Editing a nanobody against prefoldin subunit 4

Our target was prefoldin subunit 4, from Protostomia: MASVAVSKDSLESDSDIHITLEDQQKINRFARHNAKWEELREDLKNKKGDLQNLEDASDDLLLVDDESAPIPFVVGEVFVHFNMEDAKEKLEEAKDKVKKDIEAIEAECTNIKTLMSDLKTQLYAKFGNSINLEAEEE

Our starting nanobody, numbered sequentially along its chain, was: QVQLQESGGGLVQAGGSLRLSCAASGNISSIKAMGWYRQAPGKEREFVAGIVGGNTDYADSVKGRFTISRDNAKNTVYLQMNSLKPEDTAVYYCAAFEEYSIRGYWGQGTQVTVSS

Co-folded model of the target and the binder:
């Protein structure tokens, strides 16, 4: 987990710096955006794993020797055995859904990073080295 | 990796009962479904019972006689087998599946033998 915070001890030892209510609100907004960005980053990681599993499943399906044998597949809350044709169709449907989810998450991540960059610029312009708004490395 | 360990197999007379257990260990957080399959000598492996969340499913040949259940606290799945018949004789395998995968993690199997 990455967290972004202003050190109260650091700011208190620098007596020339005052944090107004408006400044605290900007810091809080930055922190909320950072928390959401971390949540989305984890969601994105999981979705990319899902897509890889689906791509691997499609490859595995090509290696099935007995095309008449039921193919086990977990779909939501159901444990289903598909024939070969239905399995191919369901895998493609699932891949398309996951790809769309990934695109949506990536778009939201970009939007949030833009908002954070704007707040970061404003806060660093006022407080300089007295605050640390840098996120943990990915 | 997920590791599955079956237990509870053995020899039982027709009409009898056995309870199989399957303990899951390792990186089990990704597992969405667990189930039981069986393979009789000279036959292909066949589905017996499965559980995902609160939903269960059974092969027609065992419906009404076998019950699958799960203890999430112990990461263990059970198969209660009642009214056993000689045709239930097989190696029973526990399997676990991640969502969106047709591969599974498989135990090494436990022998069930039903004598007439």
């Amino acid at each position: 987990m990455a967290s972004v915070a202003v050190s109260k001890d650091s700011l208190e030892s620098d007596s020339d710096i005052h944090i107004t209510l408006e400044d605290q609100q900007k810091i809080n907004r930055f922190a909320r955006h950072n928390a959401k960005w971390e949540e989305l980053r984890e969601d994105l990681k999981n979705k990319k794993g899902d897509l890889q599993n689906l791509e691997d499943a499609s490859d595995d399906l090509l290696l099935v020797d007995d095309e008449s044998a039921p193919i086990p597949f977990v779909v939501g809350e159901v444990f289903v055995h598909f024939n070969m044709e239905d399995a191919k169709e369901k895998l493609e449907e699932a891949k398309d859904k996951v790809k769309k989810d990934i695109e949506a998450i990536e778009a939201e991540c970009t939007n949030i990073k833009t908002l954070m960059s704007d707040l970061k610029t404003q806060l660093y312009a006022k407080f300089g080295n007295s605050i640390n708004l840098e996120a943990e490395e990915e | 990796q997920v590791q599955l360990q079956e237990s509870g197999g053995g020899l039982v007379q027709a009409g009898g009962s056995l309870r199989l257990s399957c303990a899951a260990s390792g990186n089990i957080s990704s597992i969405k479904a667990m189930g039981w399959y069986r393979q009789a000598p000279g036959k292909e492996r066949e589905f017996v019972a499965g559980i995902v969340g609160g939903n269960t499913d059974y092969a027609d040949s065992v419906k009404g006689r076998f019950t699958i259940s799960r203890d999430n606290a112990k990461n263990t799945v059970y198969l209660q087998m009642n009214s056993l018949k000689p045709e239930d004789t097989a190696v029973y395998y526990c399997a676990a599946f991640e969502e969106y995968s047709i591969r599974g993690y498989w135990g090494q199997g436990t022998q069930v033998t039903v004598s007439s």

Every structure and outcome here came from computation, and none from experiment.

The first design, the D57S and I102N variant, was predicted to bind far less strongly than the starting nanobody, which remained our reference. In the binder's CDR3 loop, I102 had nestled against target A57, D60, L61 and I71, while D57 in CDR2 had only grazed target F79. The variant could not be placed confidently. We might suspect the polar asparagine on a largely hydrophobic patch, but the edits came together.

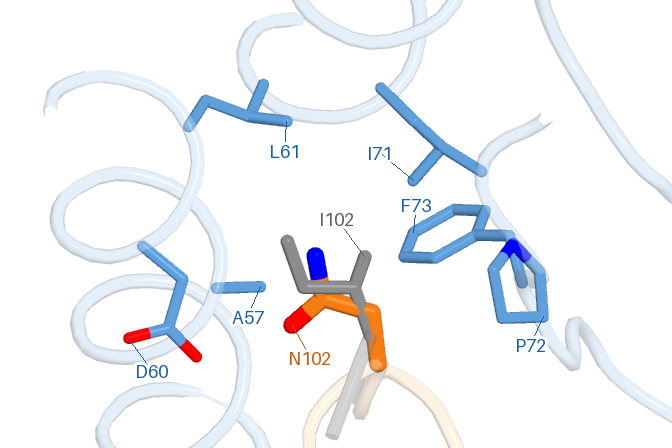
I102N beside target A57, D60, L61 and I71, with the old side chain gray, the new one orange and target residues blue. Dashes in these pictures mark polar contacts in a single prediction; the text follows the consensus of the predictions, so the two can differ.

G54S with S101R left the binder's predicted hold on the target tighter. Binder position 54 skimmed target E77 before and after. In CDR3, however, serine had hardly reached the target, whereas R101 lay along a target helix, hydrogen bonding to N53 and forming a salt bridge with D56. That reach and complementary charge offered the likelier explanation. This design became the reference.

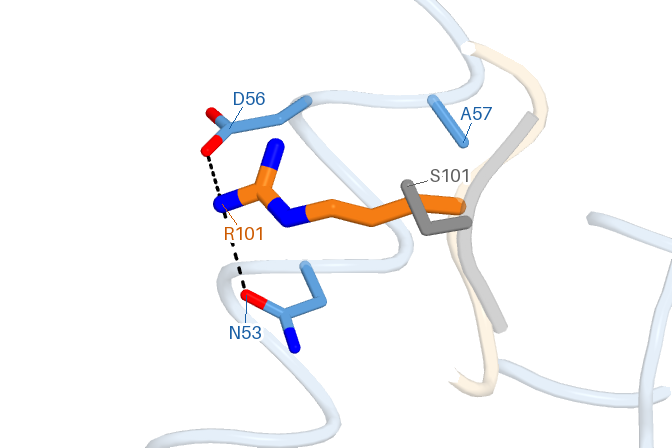
S101R beside target N53, D56 and A57.

Next came A33W with Y100I, and the result was a far looser binder in the prediction. A33 in CDR1 had sat against target V74 and F79. Y100 in CDR3 had touched target D50, L54 and V75, its backbone hydrogen bonded to that of V74. No reliable pose emerged. Tryptophan may have crowded a small space, or isoleucine may have been a poor substitute for the ring. Neither edit was kept.

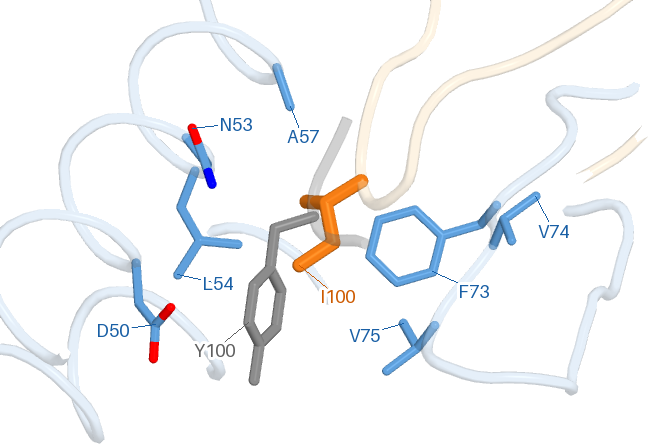
Y100I beside target D50, L54, V74 and V75.

Against the reference, A33S with Y100W lost heavily on predicted binding, and was discarded. Again the complex could not be modelled with confidence. Serine brought a hydroxyl to where alanine had met the target's nonpolar V74 and F79, and tryptophan demanded more room than tyrosine. Either could have disturbed the fit.

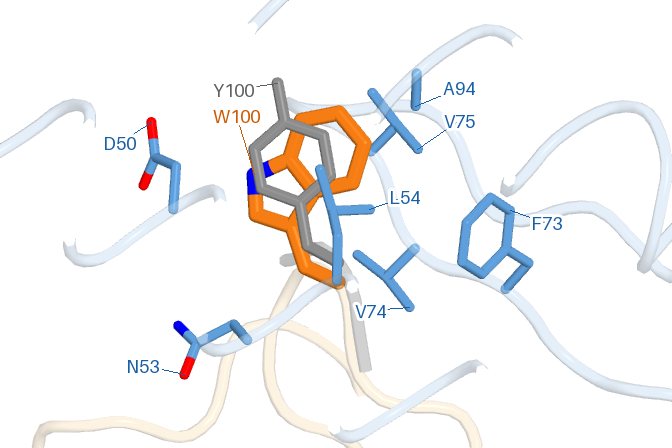
Y100W beside target D50, L54, F73, V75 and A94.

Consider K32V with R103H, which was predicted to worsen binding greatly. In CDR1, valine kept lysine's contact with target V74 but lost G76. In CDR3, histidine still touched target D60, but arginine's salt bridge was gone. Histidine is shorter and mostly uncharged at neutral pH, so the missing charge pair was a plausible cause. The reference stood.

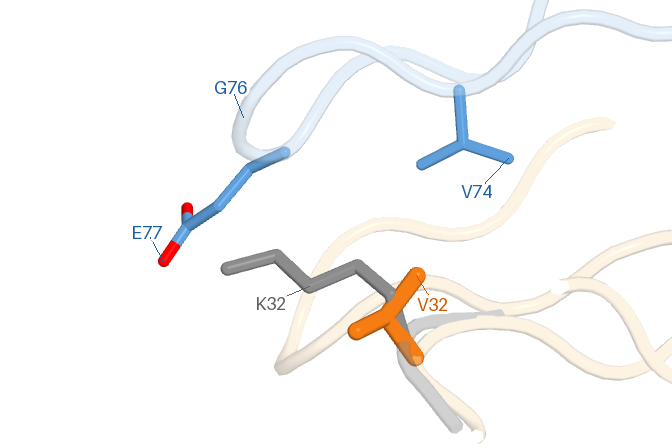
K32V beside target V74, G76 and E77.

V52A with E99Q was likely an improvement. In CDR2, the smaller alanine kept target E77 and let go of F79. In CDR3, glutamine preserved glutamate's hydrogen bond to the target's G76 backbone, gave up V75, and added hydrogen bonds to target D50 and, through its own backbone, N53. Replacing a negative charge with a hydrogen bond donor may have suited this acidic neighborhood. Both edits entered the reference.

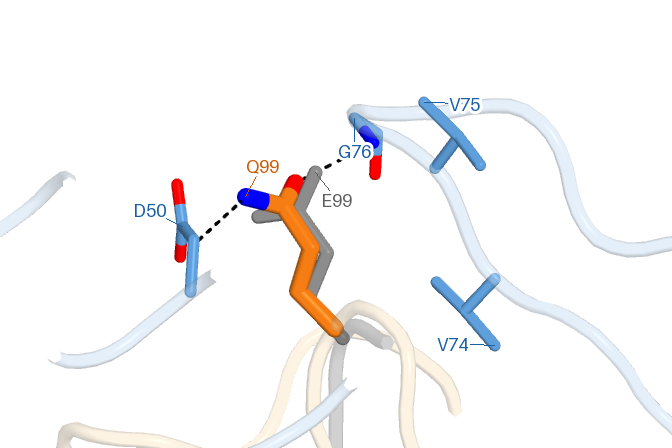
E99Q beside target D50, V74, V75 and G76.

The K32N and F97Y variant was predicted to bind more strongly than that reference. The binder's K32 had by now only brushed target V74 and G76, whereas asparagine settled against V74 and hydrogen bonded to the G76 backbone. In CDR3, tyrosine retained phenylalanine's contacts with target P72 and F79 and added V74. Elsewhere, binder S54 gained a hydrogen bond to target E77. Either edit could have improved the fit along the target's strands and loop, and both were carried forward.

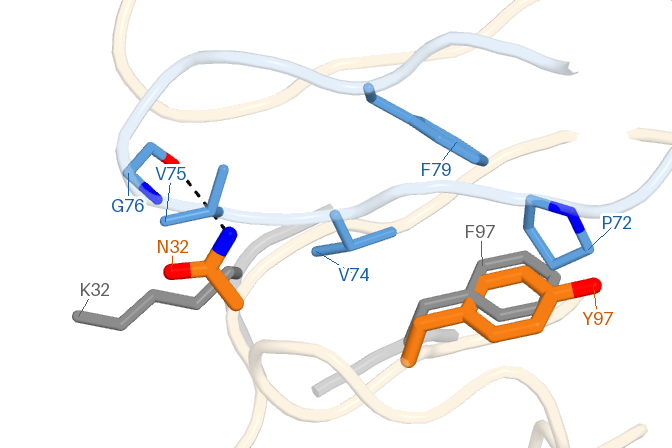
F97Y and K32N beside target P72, V74, G76 and F79.

Y100F with R101Y left the modelled hold much looser, so the reference was unchanged. Phenylalanine kept the backbone hydrogen bond with target V74 but lost touch with N53 and F73. The binder's new Y101 still hydrogen bonded to target N53 and rested on D56, yet could form no salt bridge. Much of the packing survived, suggesting that the hydroxyl at binder position 100, the charge at 101, or both had mattered.

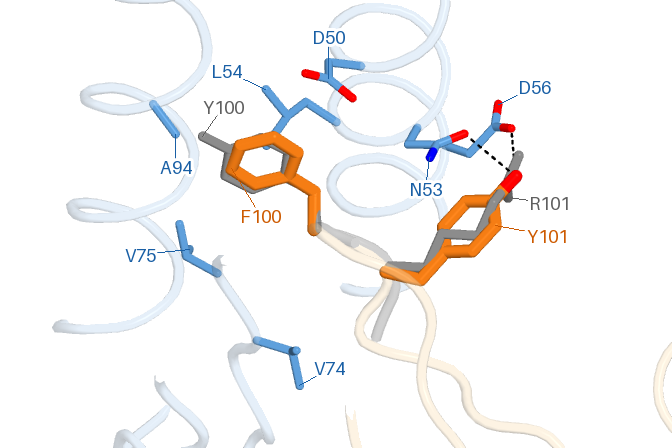
Y100F and R101Y beside target D50, N53, L54, D56 and V74.

We then came to Y97F with Q99L, which gave a binder expected to be far looser than the reference. Back as phenylalanine, binder residue 97 lost target V74. Leucine lay against target V74 and V75, but its side chain could not make glutamine's hydrogen bonds to D50 and the G76 backbone. Hydrophobic contact seemed a poor exchange for those bonds, although the ring edit may have shared the blame. Both were dropped.

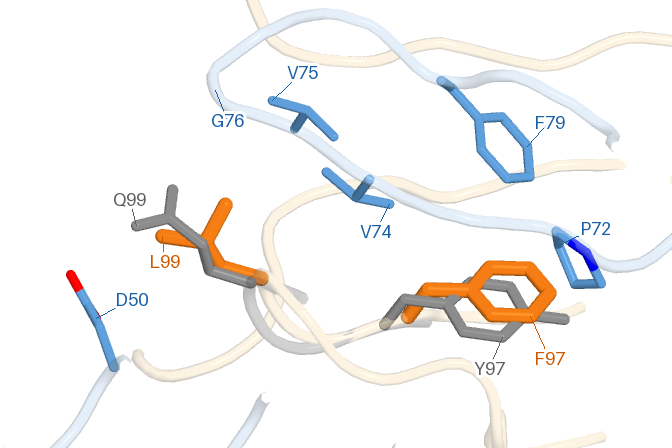
Q99L and Y97F beside target D50, P72, V74, G76 and F79.

Against the reference, G50E with Y97D lost on modelled binding by a wide margin. G50 in CDR2 had lain at the edge of target F79, and the binder's Y97 had covered P72, V74 and F79. This design had no trustworthy pose and was set aside. Burying carboxylates against that nonpolar surface would presumably have been costly.

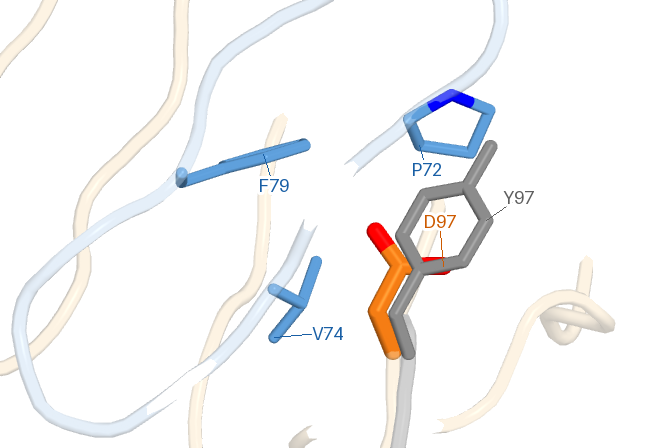
Y97D, laid onto the reference's pose, beside target P72, V74 and F79.

Now take N32K with R101S, which weakened computed binding sharply and was not kept. Both edits restored starting residues. Lysine lost asparagine's hydrogen bond to the target's G76 backbone, and serine lost arginine's links to target N53 and D56. The bond from binder Q99 to target D50 disappeared too. This supported our earlier reading of both positions without separating their contributions.

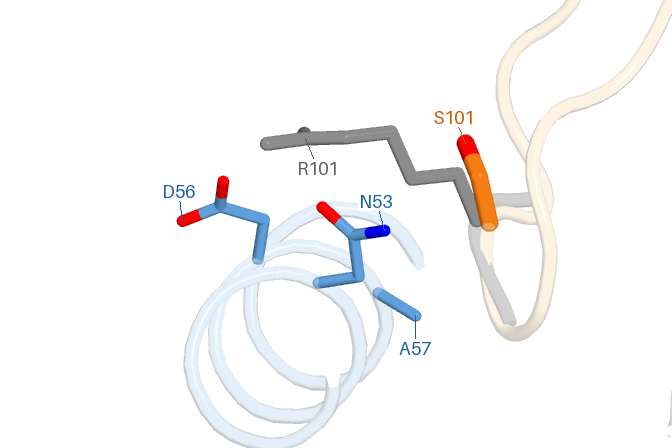
R101S beside target N53, D56 and A57.

E98D with Y100W was likely a major setback, and the reference stayed. The binder's E98 had made only glancing contact with target V74, but Y100 had been surrounded by target D50, N53, L54, F73, V75 and A94. As with the earlier design carrying Y100W, no convincing complex was found. That recurrence pointed toward a site too snug for tryptophan, though the edit was never made alone.

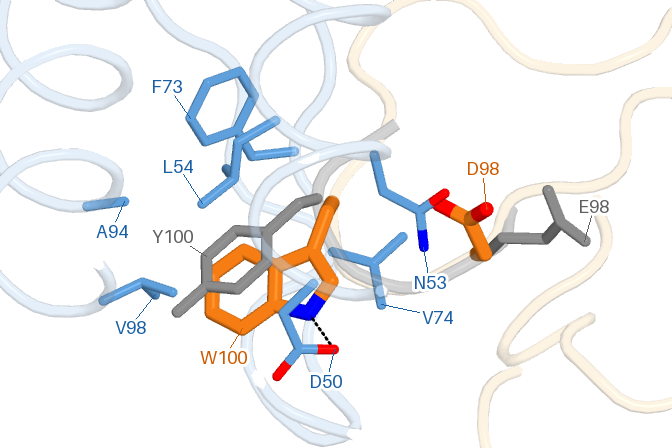
Y100W and E98D beside target D50, L54, F73, V74 and A94.

The A52E and Y100F variant was expected to bind far less strongly, and it too was discarded. Its position on the target was uncertain. The binder's A52 had rested against target E77, so glutamate there may have met charge repulsion. Phenylalanine at binder position 100 had allowed a pose before, which cast suspicion on A52E, although losing tyrosine's hydroxyl could also have hurt.

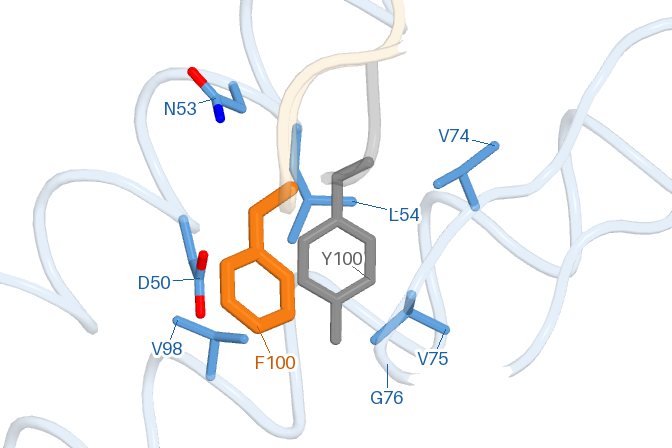
Y100F, laid onto the reference's pose, beside target D50, N53, L54 and V75.

N32Q with G50S left the predicted hold looser than that of the reference. Glutamine kept asparagine's contact with target V74 and its bond to the G76 backbone, while serine reached target F79 more fully than glycine had. However, binder F47, Y97 and I102 lost target F79, V74 and P72, respectively. The larger side chains may have nudged the binder out of its fit. Neither was retained.

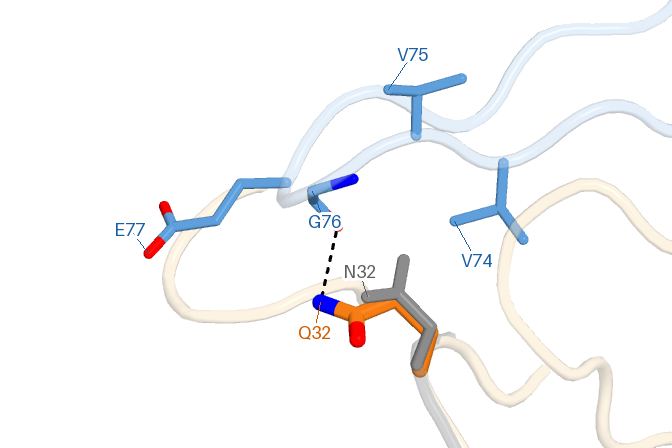
N32Q beside target V74, V75, G76 and E77.

With N32G and G53S, the resulting binder was predicted to be looser than the reference, which was kept. In CDR2, serine turned a faint contact with target E77 into packing and a hydrogen bond between backbones. But glycine gave up asparagine's bond to target G76 and most of its contact with V74, and binder A33 lost V74 as well. The gains in CDR2 apparently failed to repay the losses elsewhere.

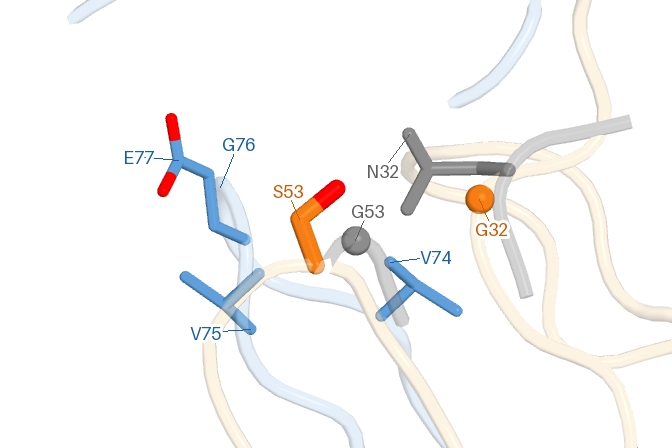
N32G and G53S beside target V74, G76 and E77.

The best design overall was therefore the seventh, carrying K32N, V52A, G54S, F97Y, E99Q and S101R. It had a confidently modelled interface and was predicted to bind far better than the starting nanobody.

Its sequence was: QVQLQESGGGLVQAGGSLRLSCAASGNISSINAMGWYRQAPGKEREFVAGIAGSNTDYADSVKGRFTISRDNAKNTVYLQMNSLKPEDTAVYYCAAYEQYRIRGYWGQGTQVTVSS

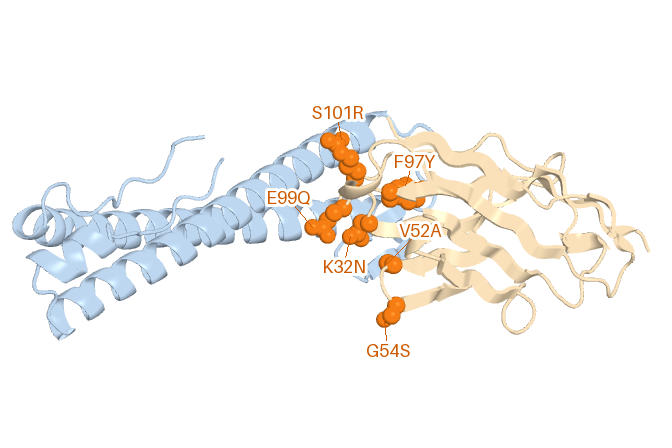
The whole final complex, with the target pale blue, the binder pale orange and side chains that differ from the start as orange spheres.

So what did this target want from a binder? With edits always paired, our assignments remained inferences. The predictions favored an interface carried by CDR3: tyrosine at 97 over target P72, V74 and F79, glutamine at 99 bonding to target D50 and G76, and tyrosine at 100 between the target's helices and strand. They also favored hydrophobic isoleucine at binder position 102, flanked by arginines at 101 and 103 that paired with target D56 and D60.

Around that core, they favored a short amide at binder position 32, small residues at 33, 50 and 52, and hydrogen bonds from binder S54 and N55 to target E77. The framework's Y37 and F47 met target H81 but were never varied. The predictions argued against removing either arginine's charge, replacing the binder's Y100, making its position 102 polar, or adding acidic side chains near target E77 and F79.